# Substitutions in a minibinder against a DUF937 protein

The target is a DUF937 domain-containing protein from Acidithiobacillaceae.

Target sequence: MGLFDDVVSSGMAAFGADQGGFLGSAVRFLQSQPGGVSGTLQQLRDNGLGSVVDSWISNGQNQPISADQIESAIGSDRIQNIASTIGMDPQALTQGLSQALPGIIDRLTPGGEAPDAGGLDQALQSLKGLL

Starting binder sequence: SKEAKRKLLVVFRFLFSEYLKKGRPSLENYEKFAKEFLEYVKDNEEKRKLAKKLLKFYKRVLKEALKKGMSKEEFWKFFLKEFEKFVKVILN

Structure prediction before any mutation:
């Protein structure tokens, strides 16, 4: 099985089913966070999810994250504020993040290492321009 | 349709990123990618036209990256700058 088939089976299922919904919401959330993508990843690391984040950045399989884990790490107040700003129900936002965030981070880090904060934000901004 | 173009552009970008992450940039791997990408869009003429433009774009930036001996991180940054220009042309 070639590399293309691996990406198609995992990435297209997540992305193709998530057209304009979860992916767009996750991008807007990440842009709304203080410190951007890097800040969001640091919040996850600070709340016990470092190995999960590292799995998304590394070349291996992505570990899942739940909506509850996102809410615990980010905080209910911040999620409610951002959800209000982008016009979403807070629970829909955390569910969308749980489904889209691993794939987004994986595809923002093709070097297998976290780029600096500017590089992550630039990659995210470029993706937003497609949505 | 602009929405169909946007979807294929995002798909292409995600595939490019994953291929870069899991493999080495090479013309041999480009040819494998190109064959599979054209098969993916075989049943839609509008998608095939855009896919051919995307593959020509990819080959151009890949050749430059190989010529300059870019690291994966350098290639990714170079790709993003060039892809933004390409997208502006495609979506206008």
């Amino acid at each position: 099985m070639g590399l293309f088939d691996d990406v198609v089976s995992s990435g297209m299922a997540a992305f193709g089913a998530d057209q304009g919904g979860f992916l767009g919401s996750a991008v807007r959330f990440l842009q709304s966070q203080p410190g951007g993508v890097s800040g969001t990843l640091q919040q996850l690391r600070d709340n016990g999810l470092g190995s999960v984040v590292d799995s998304w950045i590394s070349n291996g399989q992505n570990q899942p994250i739940s909506a509850d884990q996102i809410e615990s790490a980010i905080g209910s107040d911040r999620i409610q504020n951002i959800a209000s700003t982008i016009g979403m129900d807070p629970q829909a936002l955390t569910q969308g993040l749980s489904q889209a965030l691993p794939g987004i981070i994986d595809r923002l880090t093709p070097g297998g290492e976290a780029p600096d904060a500017g590089g992550l934000d630039q990659a995210l901004q470029s993706l937003k321009g497609l949505l | 349709s602009k929405e169909a173009k946007r979807k294929l552009l995002v798909v292409f970008r995600f595939l490019f990123s994953e291929y870069l992450k899991k493999g080495r940039p090479s013309l041999e791997n480009y040819e494998k990618f190109a064959k599979e990408f054209l098969e993916y869009v075989k049943d839609n003429e509008e998608k095939r036209k855009l896919a051919k433009k995307l593959l020509k774009f990819y080959k151009r930036v890949l050749k430059e990256a190989l010529k300059k001996g870019m690291s994966k991180e350098e290639f990714w940054k170079f790709f993003l700058k060039e892809f933004e220009k390409f997208v502006k042309v495609i979506l206008n």

None of these binders has been made or tested, so all structures and binding effects are predictions.

## 1. Positions 11 and 13

Problem: How does the starting binder respond to Val11 to Ile and Arg13 to Phe, both in helix 1?

Solution: The pair is predicted to be strongly beneficial, and this mutant becomes the parent. Arg13 hydrogen-bonds to target Ser126 and the backbone of target Ala123. Phe13 gives up those bonds and settles among target Leu108, Leu127 and Leu130. Ile11 only grazes target Val8 and Met12, whereas Val11 rests against Met12. Binder Lys77 also gains a salt bridge to target Asp116. An aromatic ring among leucines is the likeliest source of the gain, though neither substitution is tried alone.

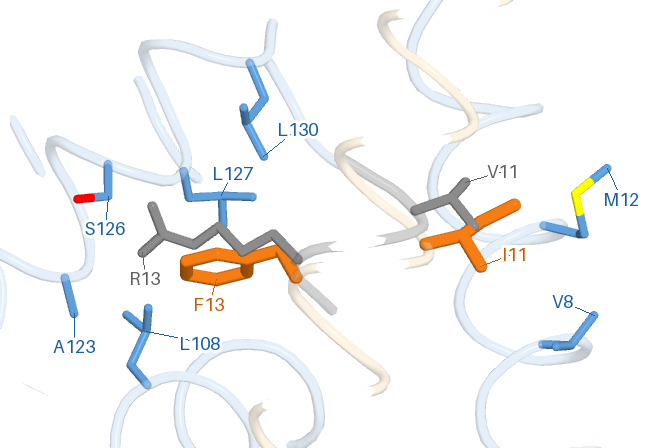
Arg13 to Phe and Val11 to Ile, with old side chains gray, new ones orange, and target residues including Met12, Leu108, Leu127 and Leu130 blue. Dashes in these pictures mark polar contacts in a single prediction; the discussion ignores those that don't recur across predictions.

## 2. Positions 6 and 14

Problem: What follows from Arg6 to Glu and Phe14 to Tyr in the parent?

Solution: This mutant is predicted to be strongly deleterious, and has no reliable bound model. In the parent, Arg6 hydrogen-bonds to the backbone of target Leu130, while Phe14 lies against target Gly11, Leu23, Arg107 and Leu127. Glutamate cannot donate that bond, and a tyrosine hydroxyl may fit poorly in such largely nonpolar surroundings.

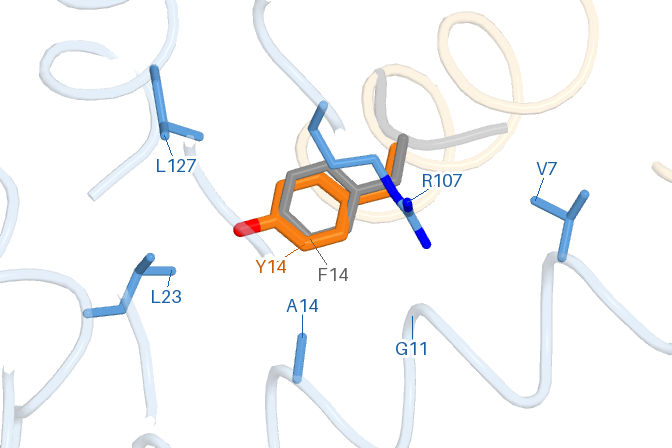
Phe14 to Tyr beside target Gly11, Leu23, Arg107 and Leu127.

## 3. Positions 37 and 87

Problem: What do Phe37 to Ile in helix 2 and Val87 to Asp in helix 4 do to the parent?

Solution: Their effect is predicted to be strongly deleterious. Phe37 normally meets target Phe4, and Val87 meets target Leu130. The mutant cannot be placed with confidence, but losing a ring at one hydrophobic patch and adding a charge at another could both be costly.

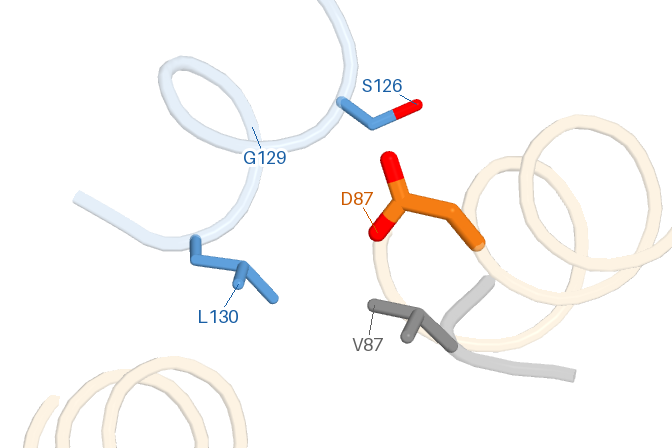
Val87 to Asp near target Ser126, Gly129 and Leu130.

## 4. Positions 73 and 77

Problem: How does the parent fare with Glu73 to Leu and Lys77 to Arg in helix 4?

Solution: The combination is predicted to be deleterious. Position 73 stays at the fringe near target Pro115, and Arg77 preserves the salt bridge to target Asp116. Binder Lys21 loses its packing against target Thr109, but these small shifts do not clearly explain the result.

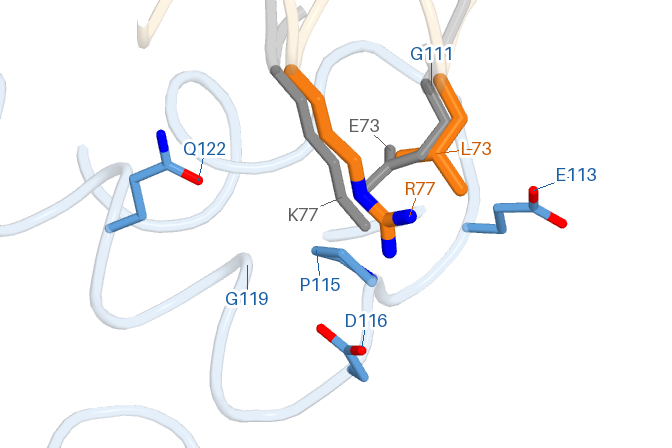
Lys77 to Arg and Glu73 to Leu near target Glu113, Pro115 and Asp116.

## 5. Positions 6 and 7

Problem: What happens with Arg6 to Lys and Lys7 to Tyr, early in binder helix 1?

Solution: The pair is predicted to be strongly deleterious, leaving the binding mode uncertain. Lysine may not reproduce the bond from Arg6 to the backbone of target Leu130. Tyrosine may also be too bulky where the flexible Lys7 lies along target Phe15.

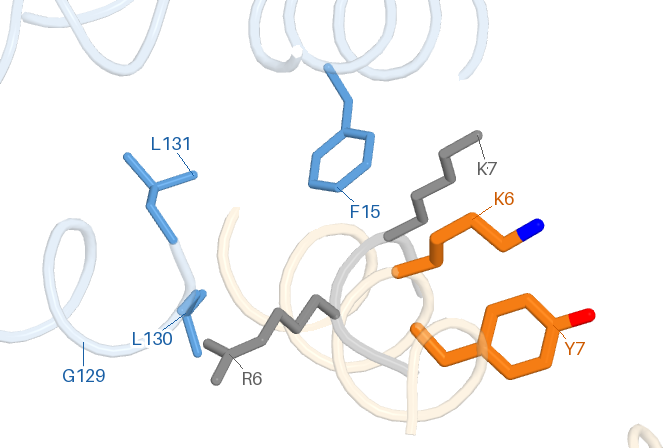
Arg6 to Lys and Lys7 to Tyr, laid onto the parent's pose, near target Phe15 and Leu130.

## 6. Positions 10 and 21

Problem: How do Val10 to Leu and Lys21 to Arg in helix 1 affect the parent?

Solution: Together they are predicted to be deleterious. Leu10 keeps target Leu130 but trades target Phe15 for Leu23. Lys21 hydrogen-bonds to the target backbone at Trp56, Ile57, Ser58, Asp106 and Thr109, and forms a salt bridge with Asp106. Arg21 retains much of this and adds a bond to target Asn59, but loses Trp56. The site may suit a compact ammonium group better than a flat guanidinium, although Leu10 could also be responsible.

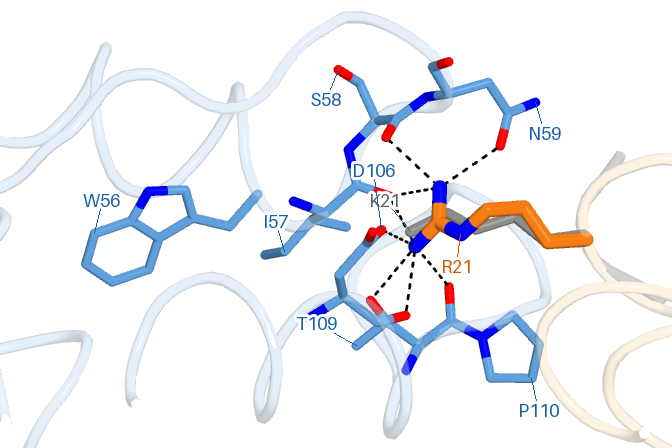
Lys21 to Arg among target Trp56, Ile57, Ser58, Asn59, Asp106 and Thr109.

## 7. Positions 20 and 36

Problem: What is the effect of Leu20 to Phe in binder helix 1 with Glu36 to Val in helix 2?

Solution: It is predicted to be strongly deleterious, and no dependable complex emerges. In the parent, Leu20 touches target Pro110 and Glu36 flanks target Phe4. A rigid ring might crowd the proline, while valine has less reach than glutamate and is less suited to a helix.

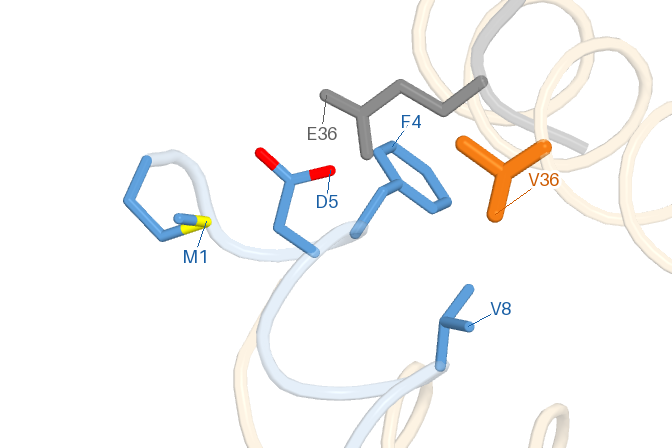
Glu36 to Val near target Met1, Phe4, Asp5 and Val8.

## 8. Positions 17 and 33

Problem: How does a mutant with Ser17 to Ala and Phe33 to Met compare with the parent?

Solution: The change is predicted to be strongly deleterious, with the binder's placement unresolved. Alanine lacks the hydroxyl that links Ser17, in helix 1, to the backbone of target Arg107. Phe33, in helix 2, has no consistent target contact in the parent, so any cost there may involve the binder's own packing.

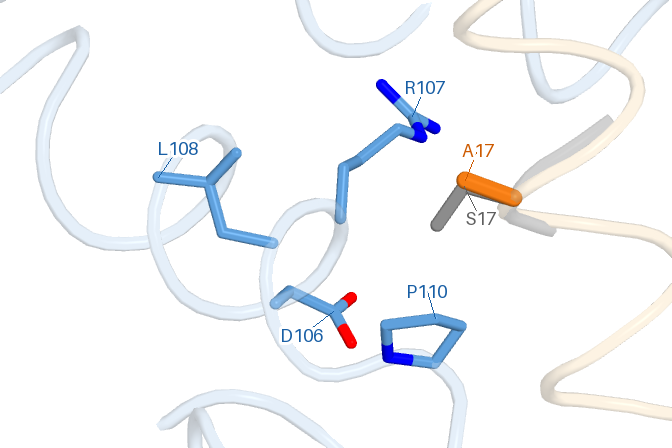
Ser17 to Ala beside target Asp106, Arg107, Leu108 and Pro110.

## 9. Positions 15 and 17

Problem: What results from Leu15 to Tyr and Ser17 to Thr in binder helix 1?

Solution: These substitutions are predicted to be strongly deleterious. Tyr15 still contacts target Phe4 and Val7. Thr17 stays against target Arg107 but loses the backbone hydrogen bond, despite having a hydroxyl. Packing also lapses between binder Lys21 and target Thr109, and between binder Trp76 and target Ala123, suggesting that added bulk disturbs the fit.

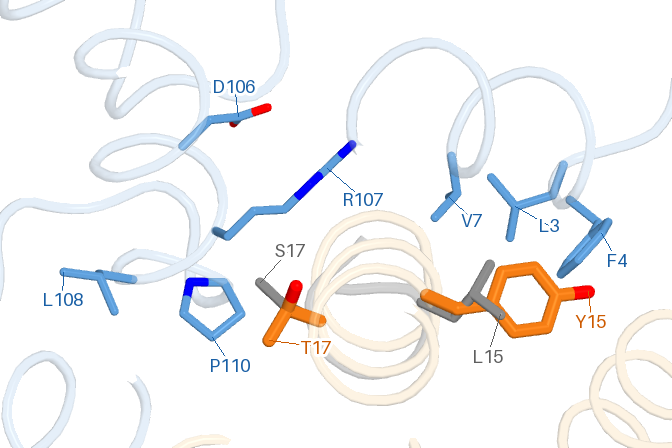
Leu15 to Tyr and Ser17 to Thr near target Phe4, Val7 and Arg107.

## 10. Positions 18 and 80

Problem: How does the parent respond to Glu18 to Met in helix 1 and Leu80 to Lys in helix 4?

Solution: This pairing is predicted to be strongly deleterious and yields no trustworthy pose. Glu18 touches target Leu3 and Val7 and sits near the like charge of target Asp106. Any relief from removing that repulsion may be outweighed by putting a charge where Leu80 covers target Gln122 and Ala123. Glu18 may also be useful in itself.

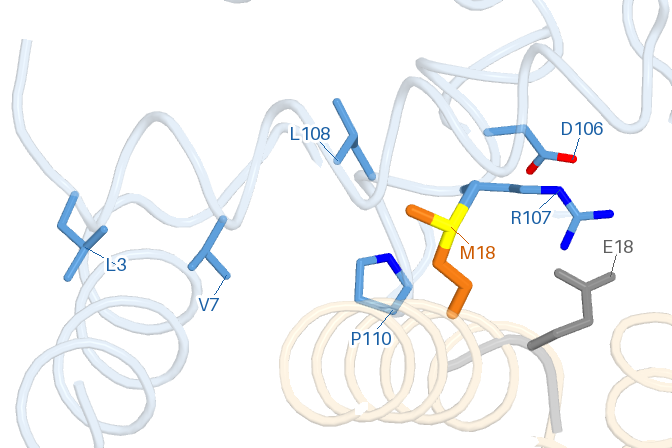
Glu18 to Met near target Leu3, Val7, Asp106 and Arg107.

## 11. Positions 13 and 76

Problem: What do the aromatic exchanges Phe13 to Tyr and Trp76 to Phe do to the parent?

Solution: They are predicted to be strongly deleterious. Tyr13 keeps target Leu127 and Leu130 but loses Leu108. Phe76, in helix 4, still meets target Leu108, Pro110 and Ala123, but lacks the indole NH that bonds to the Leu108 backbone. Binder Lys77 loses its salt bridge, while binder Phe33 gains contact with target Phe4. A poorer fit around target Leu108 is a plausible cause.

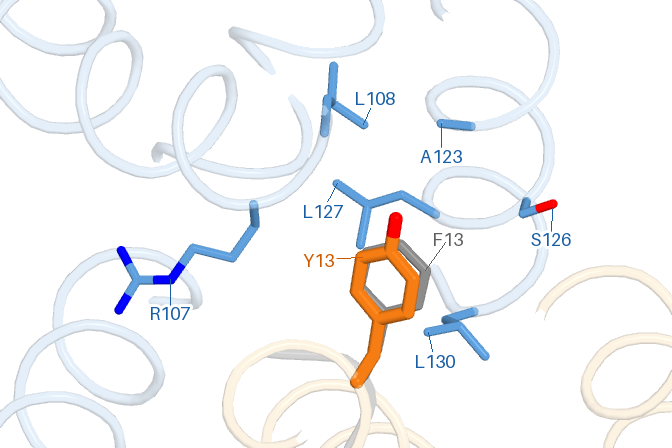
Phe13 to Tyr among target Leu108, Leu127 and Leu130.

## 12. Positions 19 and 77

Problem: What follows from Tyr19 to Asp in binder helix 1 and Lys77 to Ala in helix 4?

Solution: The mutant is predicted to be neutral, and the parent is kept. Asp19 only brushes target Leu3, which Tyr19 lies against, and Ala77 gives up the salt bridge to target Asp116. Both interactions seem dispensable, although a new contact between binder Arg6 and target Leu131 may compensate.

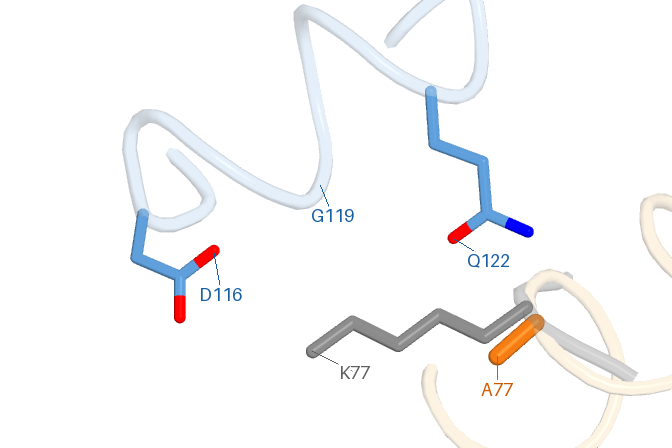
Lys77 to Ala near target Asp116, Gly119 and Gln122.

## 13. Positions 17 and 36

Problem: How does the parent fare with Ser17 to Leu and Glu36 to Leu?

Solution: The outcome is predicted to be strongly deleterious, without a well-defined bound arrangement. Leu17 cannot hydrogen-bond to the backbone of target Arg107 and may not fit the space that serine occupies. The effect of replacing Glu36 beside target Phe4 cannot be separated from this.

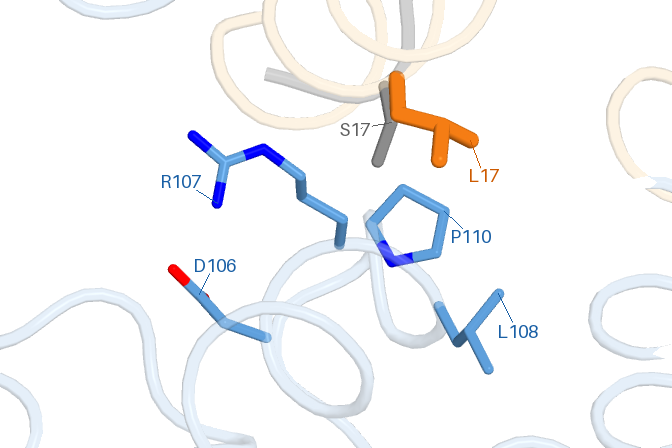
Ser17 to Leu beside target Asp106, Arg107, Leu108 and Pro110.

## 14. Positions 21 and 22

Problem: What happens with Lys21 to Ser and Lys22 to Val, late in binder helix 1?

Solution: The pair is predicted to be strongly deleterious. Ser21 keeps contact with target Pro110 and makes a backbone hydrogen bond to target Asn59, but lysine's network of bonds is gone. Val22 hardly reaches target Leu3, which Lys22 contacts, and binder Lys77 loses its salt bridge. Serine, short and uncharged, probably cannot satisfy the site that Lys21 fills.

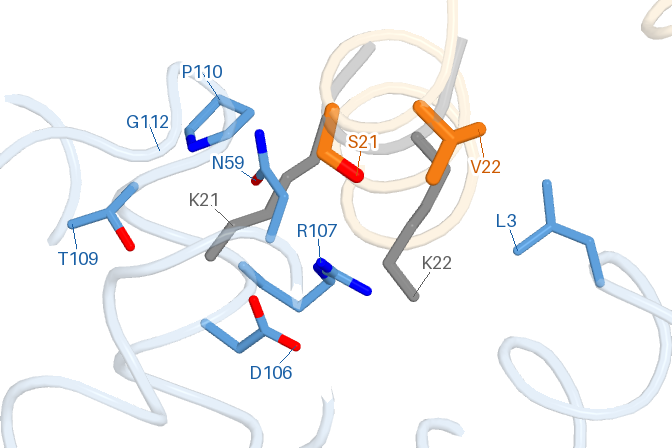
Lys21 to Ser and Lys22 to Val near target Leu3, Asn59, Asp106 and Pro110.

## 15. Positions 6 and 13

Problem: How do Arg6 to Met and Phe13 to Val affect the parent?

Solution: This mutant is predicted to be strongly deleterious, and its position on the target is unclear. The methionine side chain cannot donate a hydrogen bond to the backbone of target Leu130. Valine is probably too small to span target Leu108, Leu127 and Leu130 as Phe13 does.

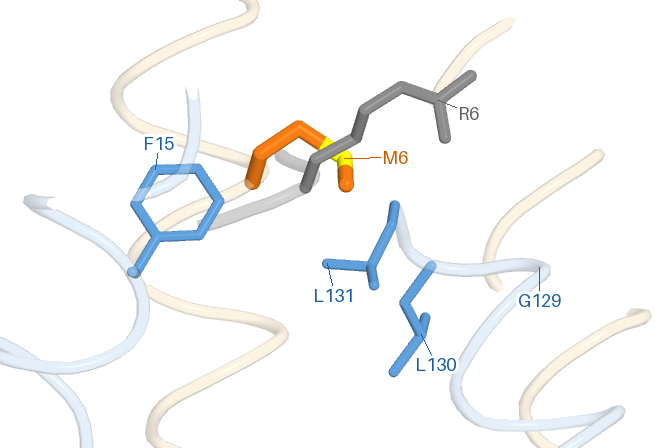
Arg6 to Met near target Phe15, Leu130 and Leu131.

## 16. Positions 9 and 40

Problem: What is the effect of Leu9 to Ile in binder helix 1 with Tyr40 to Ser in helix 2?

Solution: The combination is predicted to be strongly deleterious. Ile9 maintains contact with target Leu130, while Ser40 keeps target Phe4 but loses Val8. Binder Glu36 gains a hydrogen bond to the backbone of target Phe4. Reduced cover of this hydrophobic patch may explain the decline, though isoleucine's branching could contribute.

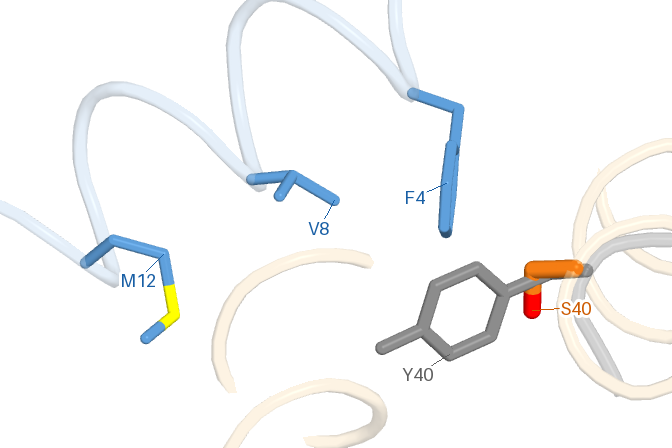
Tyr40 to Ser near target Phe4, Val8 and Met12.

## 17. Positions 7 and 84

Problem: What results from Lys7 to Met in binder helix 1 and Glu84 to Asp in helix 4?

Solution: The pair is predicted to be beneficial, and both substitutions are kept. Met7 lies against target Phe15 as lysine does, but without a charge. Asp84 touches and hydrogen-bonds to target Ser126, whereas Glu84 has no stable target contact. Binder Ile11 and Phe33 gain packing against target Val8 and Phe4, respectively, while binder Phe14 loses target Leu127. The more hydrophobic partner for Phe15, the new bond, or both could account for the gain.

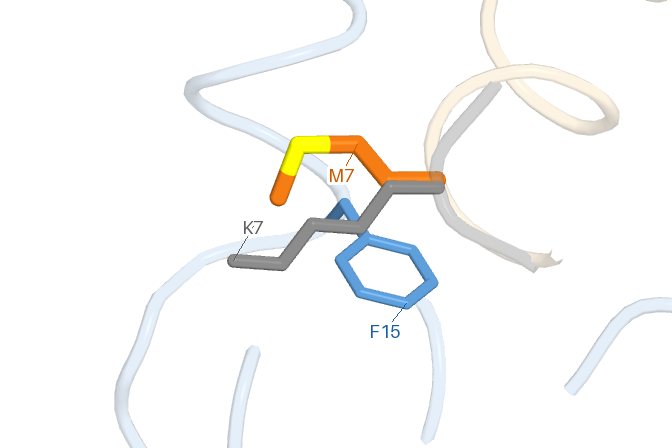
Lys7 to Met beside target Phe15.

## The resulting design

The best design carries Lys7 to Met, Val11 to Ile, Arg13 to Phe and Glu84 to Asp. Relative to the start, this set is predicted to be strongly beneficial, and the interface is modelled with confidence.

Final binder sequence: SKEAKRMLLVIFFFLFSEYLKKGRPSLENYEKFAKEFLEYVKDNEEKRKLAKKLLKFYKRVLKEALKKGMSKEEFWKFFLKEFDKFVKVILN

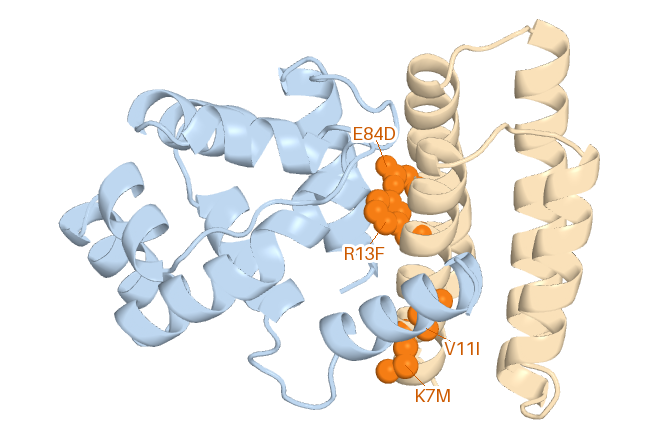
The final complex, with the target pale blue, the binder pale orange, and side chains that differ from the start as orange spheres.

## What this target wants from a binder

The predictions favor hydrophobic cover of the target's helices. Binder Phe13 spans target Leu108, Leu127 and Leu130, with binder Leu9, Val10, Phe83 and Val87 gathered around Leu130. Binder Leu15, Phe37 and Tyr40 surround target Phe4, binder Phe14 reaches target Leu23, and binder Met7 meets target Phe15.

They also favor precisely sized hydrogen-bond donors facing the target backbone: arginine at binder position 6, serine at 17, lysine at 21 and tryptophan at 76. Aspartate at 84 adds a partner for target Ser126, while binder positions 19 and 77 appear more tolerant.

Because the substitutions come in pairs, each preference is an inference. On that basis, the predictions argue against adding charges or hydroxyls at hydrophobic contacts central to the interface, shrinking the aromatics there, or replacing the donors to the target backbone, even with close relatives.